# A minibinder for a Bacillales gamma-glutamylcyclotransferase

The target was gamma-glutamylcyclotransferase from Bacillales.

Target sequence: MKRSILYAAYGSNMSMRQMTSCCNIAMIVGCGVIENYELEFYSLATITKCPGLNVPIVLWRISESEVINLDYYEGVSKGLYRKETLTVTLQDGKRVRAMVYVMNLKSEMLYSPSPVYYCSILEGYKENGIEVKPLAIAAIKAGARFQSNEGKDTF

Starting binder: MKKLKDLSDEELVAFALFIMFKENGFSKEEQKKIEKIYLSKKERELVKKLLNEDMDYIFKFLKED

Predicted complex (target, then binder):
């Protein structure tokens, strides 16, 4: 019987510091991407299907008890995020199935993350050597929508 | 003038943070804390440079292809 679950993080749990606050025995497996998704901000991070784009992730091995802690943190019982199983492509090309939290979106507009939240994700990118472009662009796009005030282009 | 796709990683980080500082009305203490904890020296210099720029100029920079 497996004692562990593969979990792909694209948000603040990409950093060891943040991840150990919730899941202190988590072990990093590696880095990779979820293909054909894009990173977006609705104040908090999520991913949405988008052919041709990739979302950087850190892949963790965690216990079943740590999944319970993550579910609480992610507000699964309150319907904020749901769990999905998605294919992750690791840097070595290996493909694995991993648990991912995806926001339950309705008709929301993009919304800028807080600077502290954005930087917590950036910490994970930097410590794992991940190119920052997907993160920065997602934040800029959300900020452009916010500055547009009602979805009007300011750019 | 640069296009968004032509920015270095440091410039992208700085620009994203600049937008968020402007949108959220950040206190100087919070800005300094974030800069000290999360940014490289180059990134901190770029954020300070952008914070001193006129907003219209910055958005013009974003619109250049």
């Amino acid at each position: 019987m497996k004692r562990s679950i593969l979990y792909a993080a694209y948000g603040s749990n990409m950093s060891m510091r943040q991840m150990t606050s919730c899941c202190n025995i988590a072990m990093i497996v590696g880095c990779g991407v979820i293909e054909n998704y894009e990173l977006e901000f609705y104040s908090l991070a999520t991913i949405t299907k988008c052919p041709g784009l990739n979302v950087p992730i850190v892949l963790w091995r965690i216990s079943e008890s740590e999944v319970i802690n993550l579910d609480y943190y992610e507000g699964v019982s309150k319907g904020l995020y749901r769990k999905e199983t998605l294919t992750v492509t690791l840097q070595d090309g290996k493909r694995v199935r991993a648990m991912v939290y995806v926001m339950n979106l309705k008709s929301e507009m993009l919304y800028s993350p807080s600077p502290v939240y954005y930087c917590s994700i950036l910490e994970g990118y930097k410590e794992n050597g991940i190119e920052v472009k997907p993160l920065a662009i997602a934040a800029i796009k959300a900020g452009a929508r916010f500055q547009s005030n009602e979805g009007k282009d300011t750019f | 003038m640069k296009k968004l796709k032509d920015l270095s990683d440091e410039e992208l980080v700085a620009f994203a943070l600049f937008i968020m500082f402007k949108e959220n009305g950040f206190s100087k203490e919070e800005q300094k804390k974030i800069e000290k904890i999360y940014l490289s020296k180059k990134e901190r210099e770029l954020v300070k440079k952008l914070l001193n720029e006129d907003m219209d100029y910055i958005f013009k920079f974003l619109k250049e292809d």

No experiment stands behind these structures or binding outcomes; all are predictions.

## Contacts from three binder helices

The first mutant changed the binder's glutamate 23 to asparagine, and it scored above the starting design. Glu23, in the first helix, had hydrogen-bonded to the target's Ser112 and rested against Phe146. The shorter, neutral amide kept Phe146 and bonded to the target's Gln147 instead, perhaps a better match for its reach. This mutant became the template, the best design so far, on which further mutations were made.

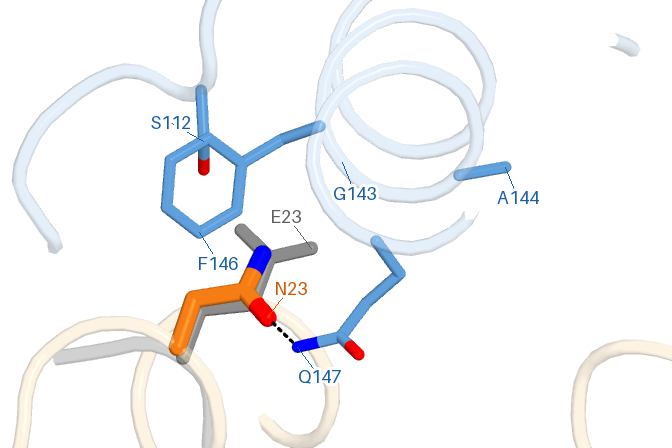
Glutamate 23 to asparagine near the target's Ser112, Phe146 and Gln147, with the old side chain gray, the new one orange and target residues blue. These views use one predicted model apiece and draw its polar contacts as dashes; the text goes by what most predictions agree on, which may be fewer bonds.

In the third helix, glutamate 43 to arginine was disfavored by the calculation. Glu43 had formed a salt bridge with the target's Lys126, and the mutant could not be placed reliably on the target. Swapping an attraction for two neighboring positive charges was the likely cause.

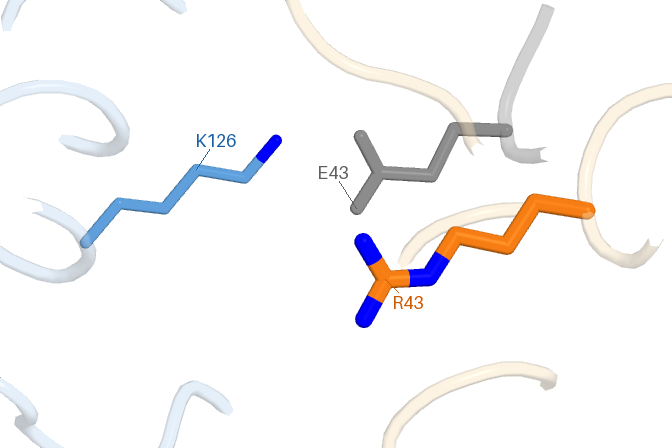
Glutamate 43 to arginine beside the target's Lys126.

Phenylalanine 15 to tyrosine scored about level with the template and was not kept. In the first helix, Phe15 had leaned on the target's Ile140, which tyrosine only grazed. An added hydroxyl apparently had little to offer a hydrocarbon partner.

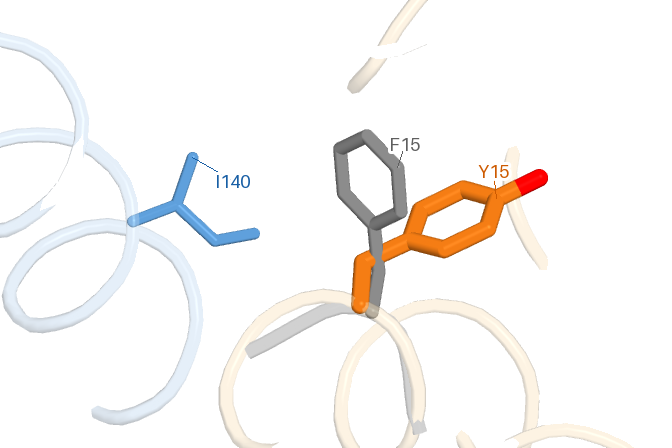
Phenylalanine 15 to tyrosine next to the target's Ile140.

Phenylalanine 59 to tryptophan, in the fourth helix, was neither favored nor disfavored. The larger ring stayed against the target's Gln147 and exchanged Phe155 for Ala144, while the binder's Tyr38 picked up the target's Glu123. The trade seemed to be even, and Phe59 stayed.

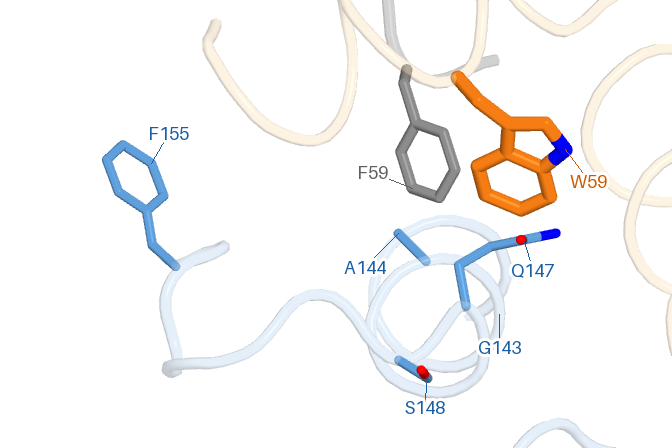
Phenylalanine 59 to tryptophan among the target's Ala144, Gln147 and Phe155.

## The first helix and its surroundings

The next mutant combined leucine 12 to valine with leucine 17 to glutamate, and it scored far below the template. Leu12 had lain along the target's Lys133, and Leu17 against Pro115, Tyr118 and Cys119. No dependable binding arrangement emerged. A charge in that largely nonpolar patch was probably costly, but the shortening at position 12 could also have contributed.

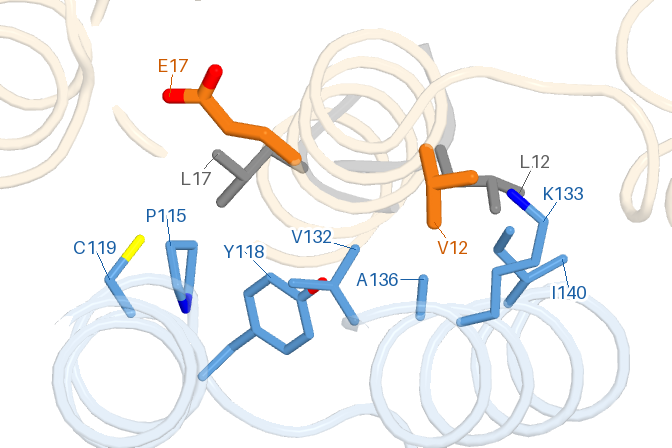
Leucine 12 to valine and leucine 17 to glutamate, with the target's Pro115, Tyr118, Cys119 and Lys133.

Alanine 16 to lysine was strongly disfavored. The alanine's methyl group had nestled against the target's Tyr118 and Ile140, and with lysine the binder's placement became uncertain. I would infer that the helix sat too close to the target here to admit a long, charged side chain.

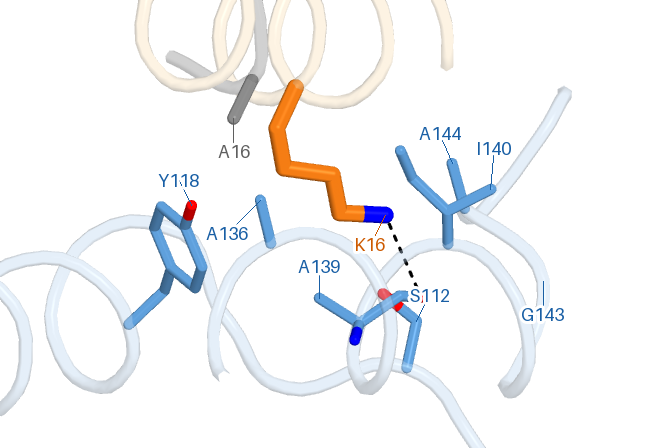
Alanine 16 to lysine by the target's Tyr118, Ala136 and Ile140.

Glutamate 43 to glutamine, together with methionine 55 to leucine, scored far below the template. Glu43 had paired with the target's Lys126, and Met55, in the fourth helix, had touched Gln147. The prediction settled on no trustworthy complex. Glutamine removed the negative charge, as arginine had, which fitted a role for the salt bridge, although the branched leucine may have shared the blame.

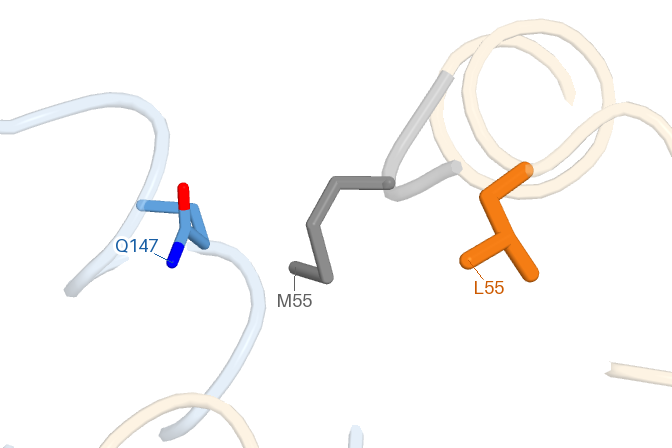
Methionine 55 to leucine near the target's Gln147, with the mutant overlaid on the template's pose.

When aspartate 9 to valine was paired with phenylalanine 26 to tyrosine, the calculation disfavored the result. Valine removed a negative charge close to the target's Glu131 and kept the contact with Val132. In the loop after the binder's first helix, Tyr26 met the target's Pro115 just as Phe26 had. These contacts did not explain the drop or assign it to either mutation.

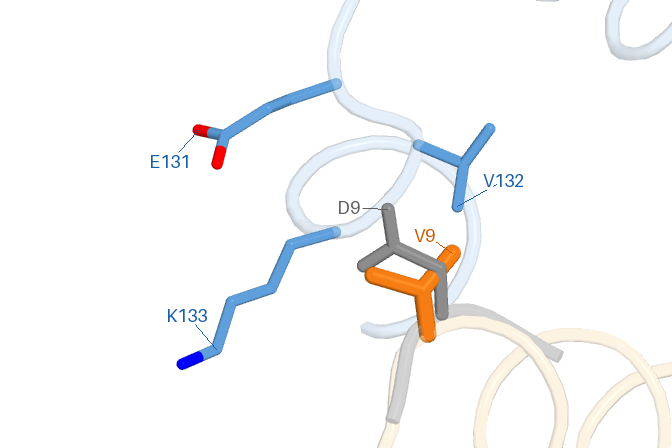
Aspartate 9 to valine near the target's Glu131, Val132 and Lys133.

Leucine 4 to alanine scored below the template. From the loop ahead of the first helix, Leu4 had reached the target's Ile140, whereas alanine made no lasting contact. Even this residue near the chain's end seemed to provide useful hydrophobic cover.

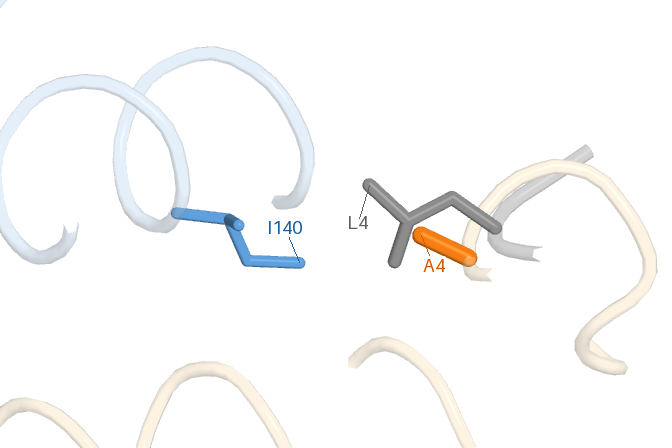
Leucine 4 to alanine near the target's Ile140.

A mutant carrying isoleucine 19 to asparagine and phenylalanine 21 to proline was heavily disfavored. Ile19 had covered the target's Ile140 and Gly143, and Phe21 had rested on Pro115. The mutant had no convincing position on the target. Either mutation could have been responsible: asparagine brought a polar group to a nonpolar surface, and proline, lacking a backbone amide hydrogen, tends to break helices.

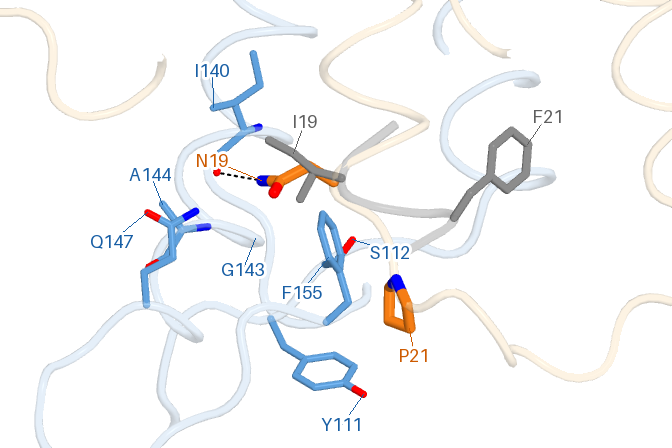
Isoleucine 19 to asparagine and phenylalanine 21 to proline, with target residues including Ser112, Ile140 and Gly143.

## The target's proline-containing loop and the Ile140 helix

Asparagine 24 to tyrosine was favored by the calculation. At the end of the binder's first helix, Asn24 had only brushed the target's Ser112, Pro113 and Pro115. Tyrosine lay across the whole stretch from Ser112 to Pro115 and hydrogen-bonded to the backbone of Ser112. Aromatic rings pack well on prolines, and the broader contact presumably outweighed the binder's Leu17 losing touch with the target's Tyr118. Tyr24 joined Asn23 in the template.

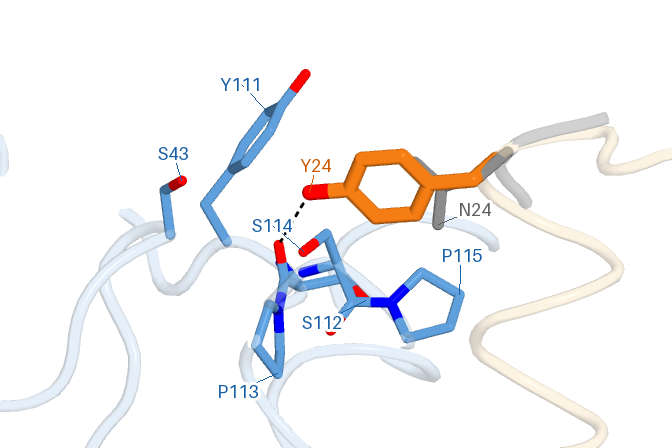
Asparagine 24 to tyrosine along the target's Ser112, Pro113, Ser114 and Pro115.

One turn back along that helix, methionine 20 to asparagine scored far below the template. Met20 had fitted among the target's Pro113, Pro115 and Tyr118, and the mutant's binding mode was left unresolved. Asparagine may have given up that packing without placing its amide where it could form a compensating hydrogen bond.

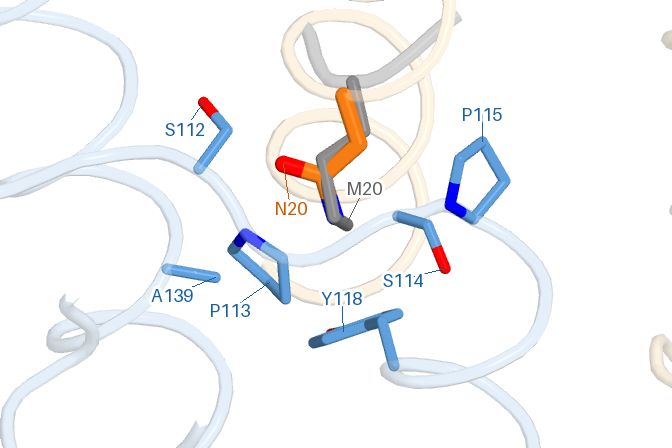
Methionine 20 to asparagine among the target's Pro113, Pro115 and Tyr118.

Phenylalanine 15 to methionine scored above the template and was carried forward. Both side chains packed against the target's Ile140, so the contacts alone did not account for the gain. A flexible nonpolar chain may have followed the branched isoleucine more closely than the rigid ring of either phenylalanine or tyrosine.

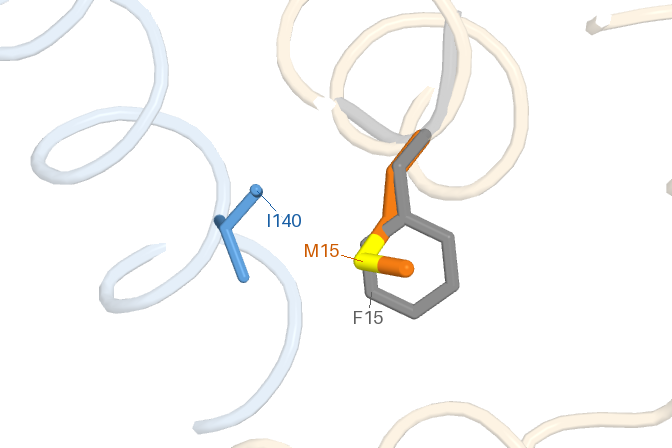
Phenylalanine 15 to methionine next to the target's Ile140.

In the fourth helix, leucine 62 to alanine was disfavored by a wide margin. Both residues made only glancing contact with the target's Ile140 and Ala144. Elsewhere, the binder's Asn23 lost a hydrogen bond it had by then formed with the target's Ser112, and Met55 left Gln147, while Tyr24 gained a bond to the target's Ser114 backbone and Phe59 met Gln147. These shifts did not clearly explain so large a fall. Leu62 might have mattered for holding the binder's own helices in place.

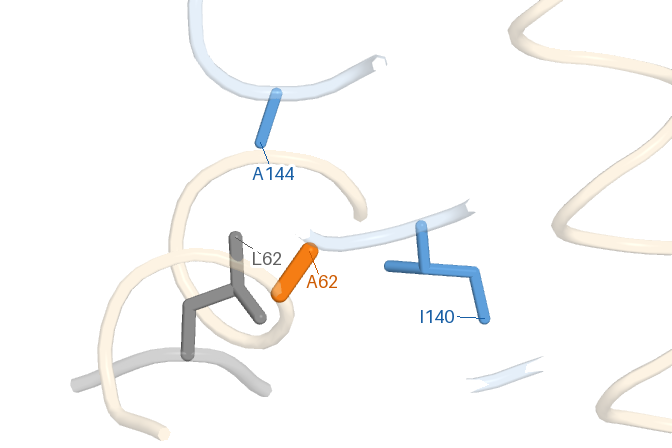
Leucine 62 to alanine near the target's Ile140 and Ala144.

## Along the face of the first helix

Alanine 16 to threonine, made with tyrosine 38 to histidine, scored far below the template. Threonine kept the target's Tyr118 and Ile140, added Ala136 and Ala139, and hydrogen-bonded to Tyr118. In the binder's second helix, His38 preserved the tyrosine's packing on the target's Cys119 and its backbone hydrogen bond with Lys126. More contacts, then, did not make a better design. Crowding at position 16 would agree with the lysine result, but the histidine's share could not be separated out.

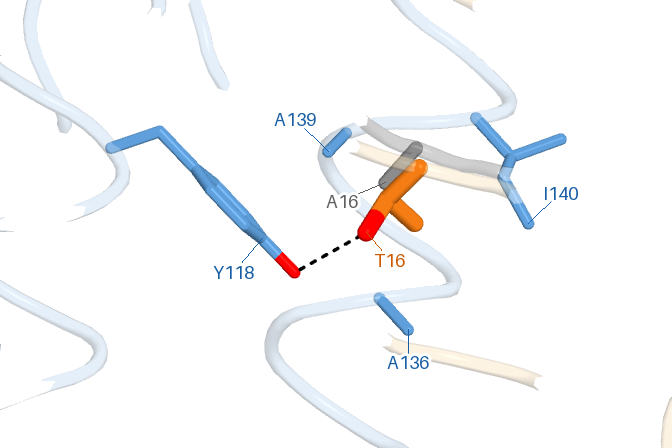
Alanine 16 to threonine among the target's Tyr118, Ala136, Ala139 and Ile140.

The pair aspartate 9 to serine and methionine 20 to serine was favored, and both mutations entered the template. Asp9 had sat near the like-charged Glu131 of the target; Ser9 hydrogen-bonded to it and touched Lys133 in place of Val132. Ser20 gave up methionine's packing on the target's Pro113 and Tyr118, kept Pro115, and hydrogen-bonded to the Pro113 backbone. The binder's Ala16 also gained the target's Ala136.

Neither serine was tried alone, so the credit belonged to the pair. Still, each made a hydrogen bond not seen with valine at position 9 or asparagine at position 20, which suggested that a well-placed hydroxyl suited both sites.

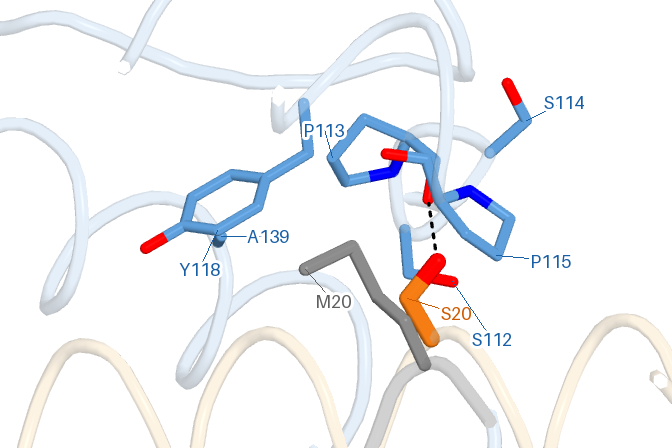
Methionine 20 to serine near the target's Pro113, Pro115 and Tyr118.

Serine 20 to lysine, combined with phenylalanine 21 to arginine, scored far below the template. Lysine traded the bond to the target's Pro113 backbone for one to Ser112 and packed among Pro113, Pro115 and Tyr118. Arginine lost phenylalanine's hold on Pro115 and found no steady partner. The binder's Ala16 and Leu17 also came away from the target's Ile140 and Pro115, respectively. Two long, charged side chains may have unseated the helix, though their separate effects were unknown.

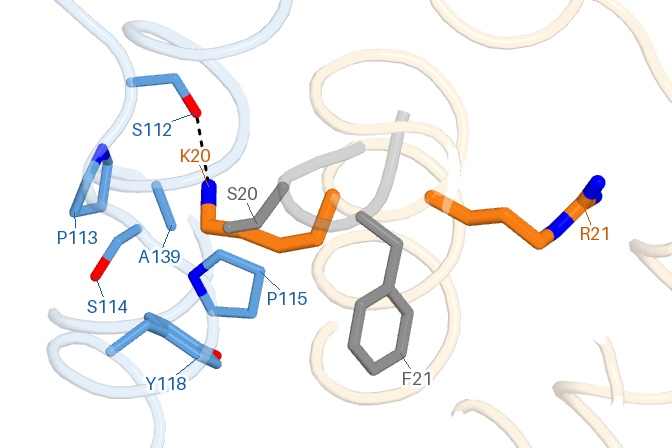
Serine 20 to lysine and phenylalanine 21 to arginine, with the target's Ser112, Pro113, Pro115 and Tyr118.

## What the target asked of a binder

The best design carried five mutations: aspartate 9 to serine, phenylalanine 15 to methionine, methionine 20 to serine, glutamate 23 to asparagine and asparagine 24 to tyrosine. It scored far above the starting design, and its interface was predicted with confidence.

Final binder: MKKLKDLSSEELVAMALFISFKNYGFSKEEQKKIEKIYLSKKERELVKKLLNEDMDYIFKFLKED

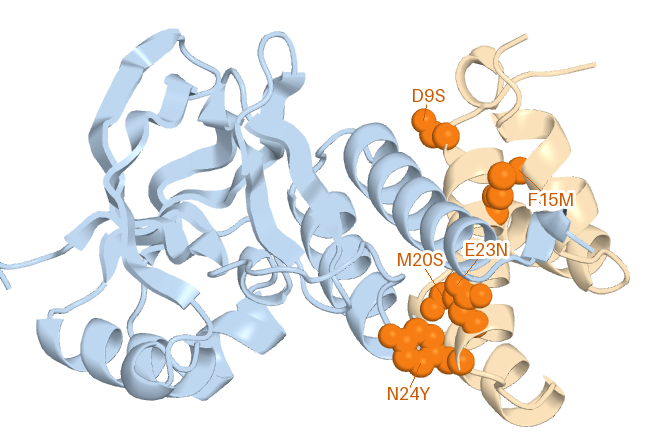
The final complex, with the target pale blue, the binder pale orange and the side chains that differ from the start shown as orange spheres.

The predictions favored a binder whose first helix carried most of the interface with a largely nonpolar face. The binder's Leu4, Met15 and Ile19 covered the target's Ile140, and a small Ala16 fitted against Tyr118, Ala136 and Ile140. Around the target's Pro115, the preferred designs kept Leu17 and the aromatic Phe21 and Phe26, and added Tyr24 to span the neighboring loop.

Polar side chains were favored where they had a definite partner on the target: Ser9 with Glu131, Ser20 with the Pro113 backbone, Asn23 with Ser112 and Gln147, and the negatively charged Glu43 with Lys126. Position 59 accepted either phenylalanine or tryptophan.

On single mutations, the predictions argued against lysine at 16, asparagine at 20, a positive charge at 43, and trimming Leu4 or Leu62 to alanine. Less certainly, since the mutations came in pairs, they also argued against threonine at 16, charges at 17, 20 or 21, asparagine at 19, and proline within the binding helix.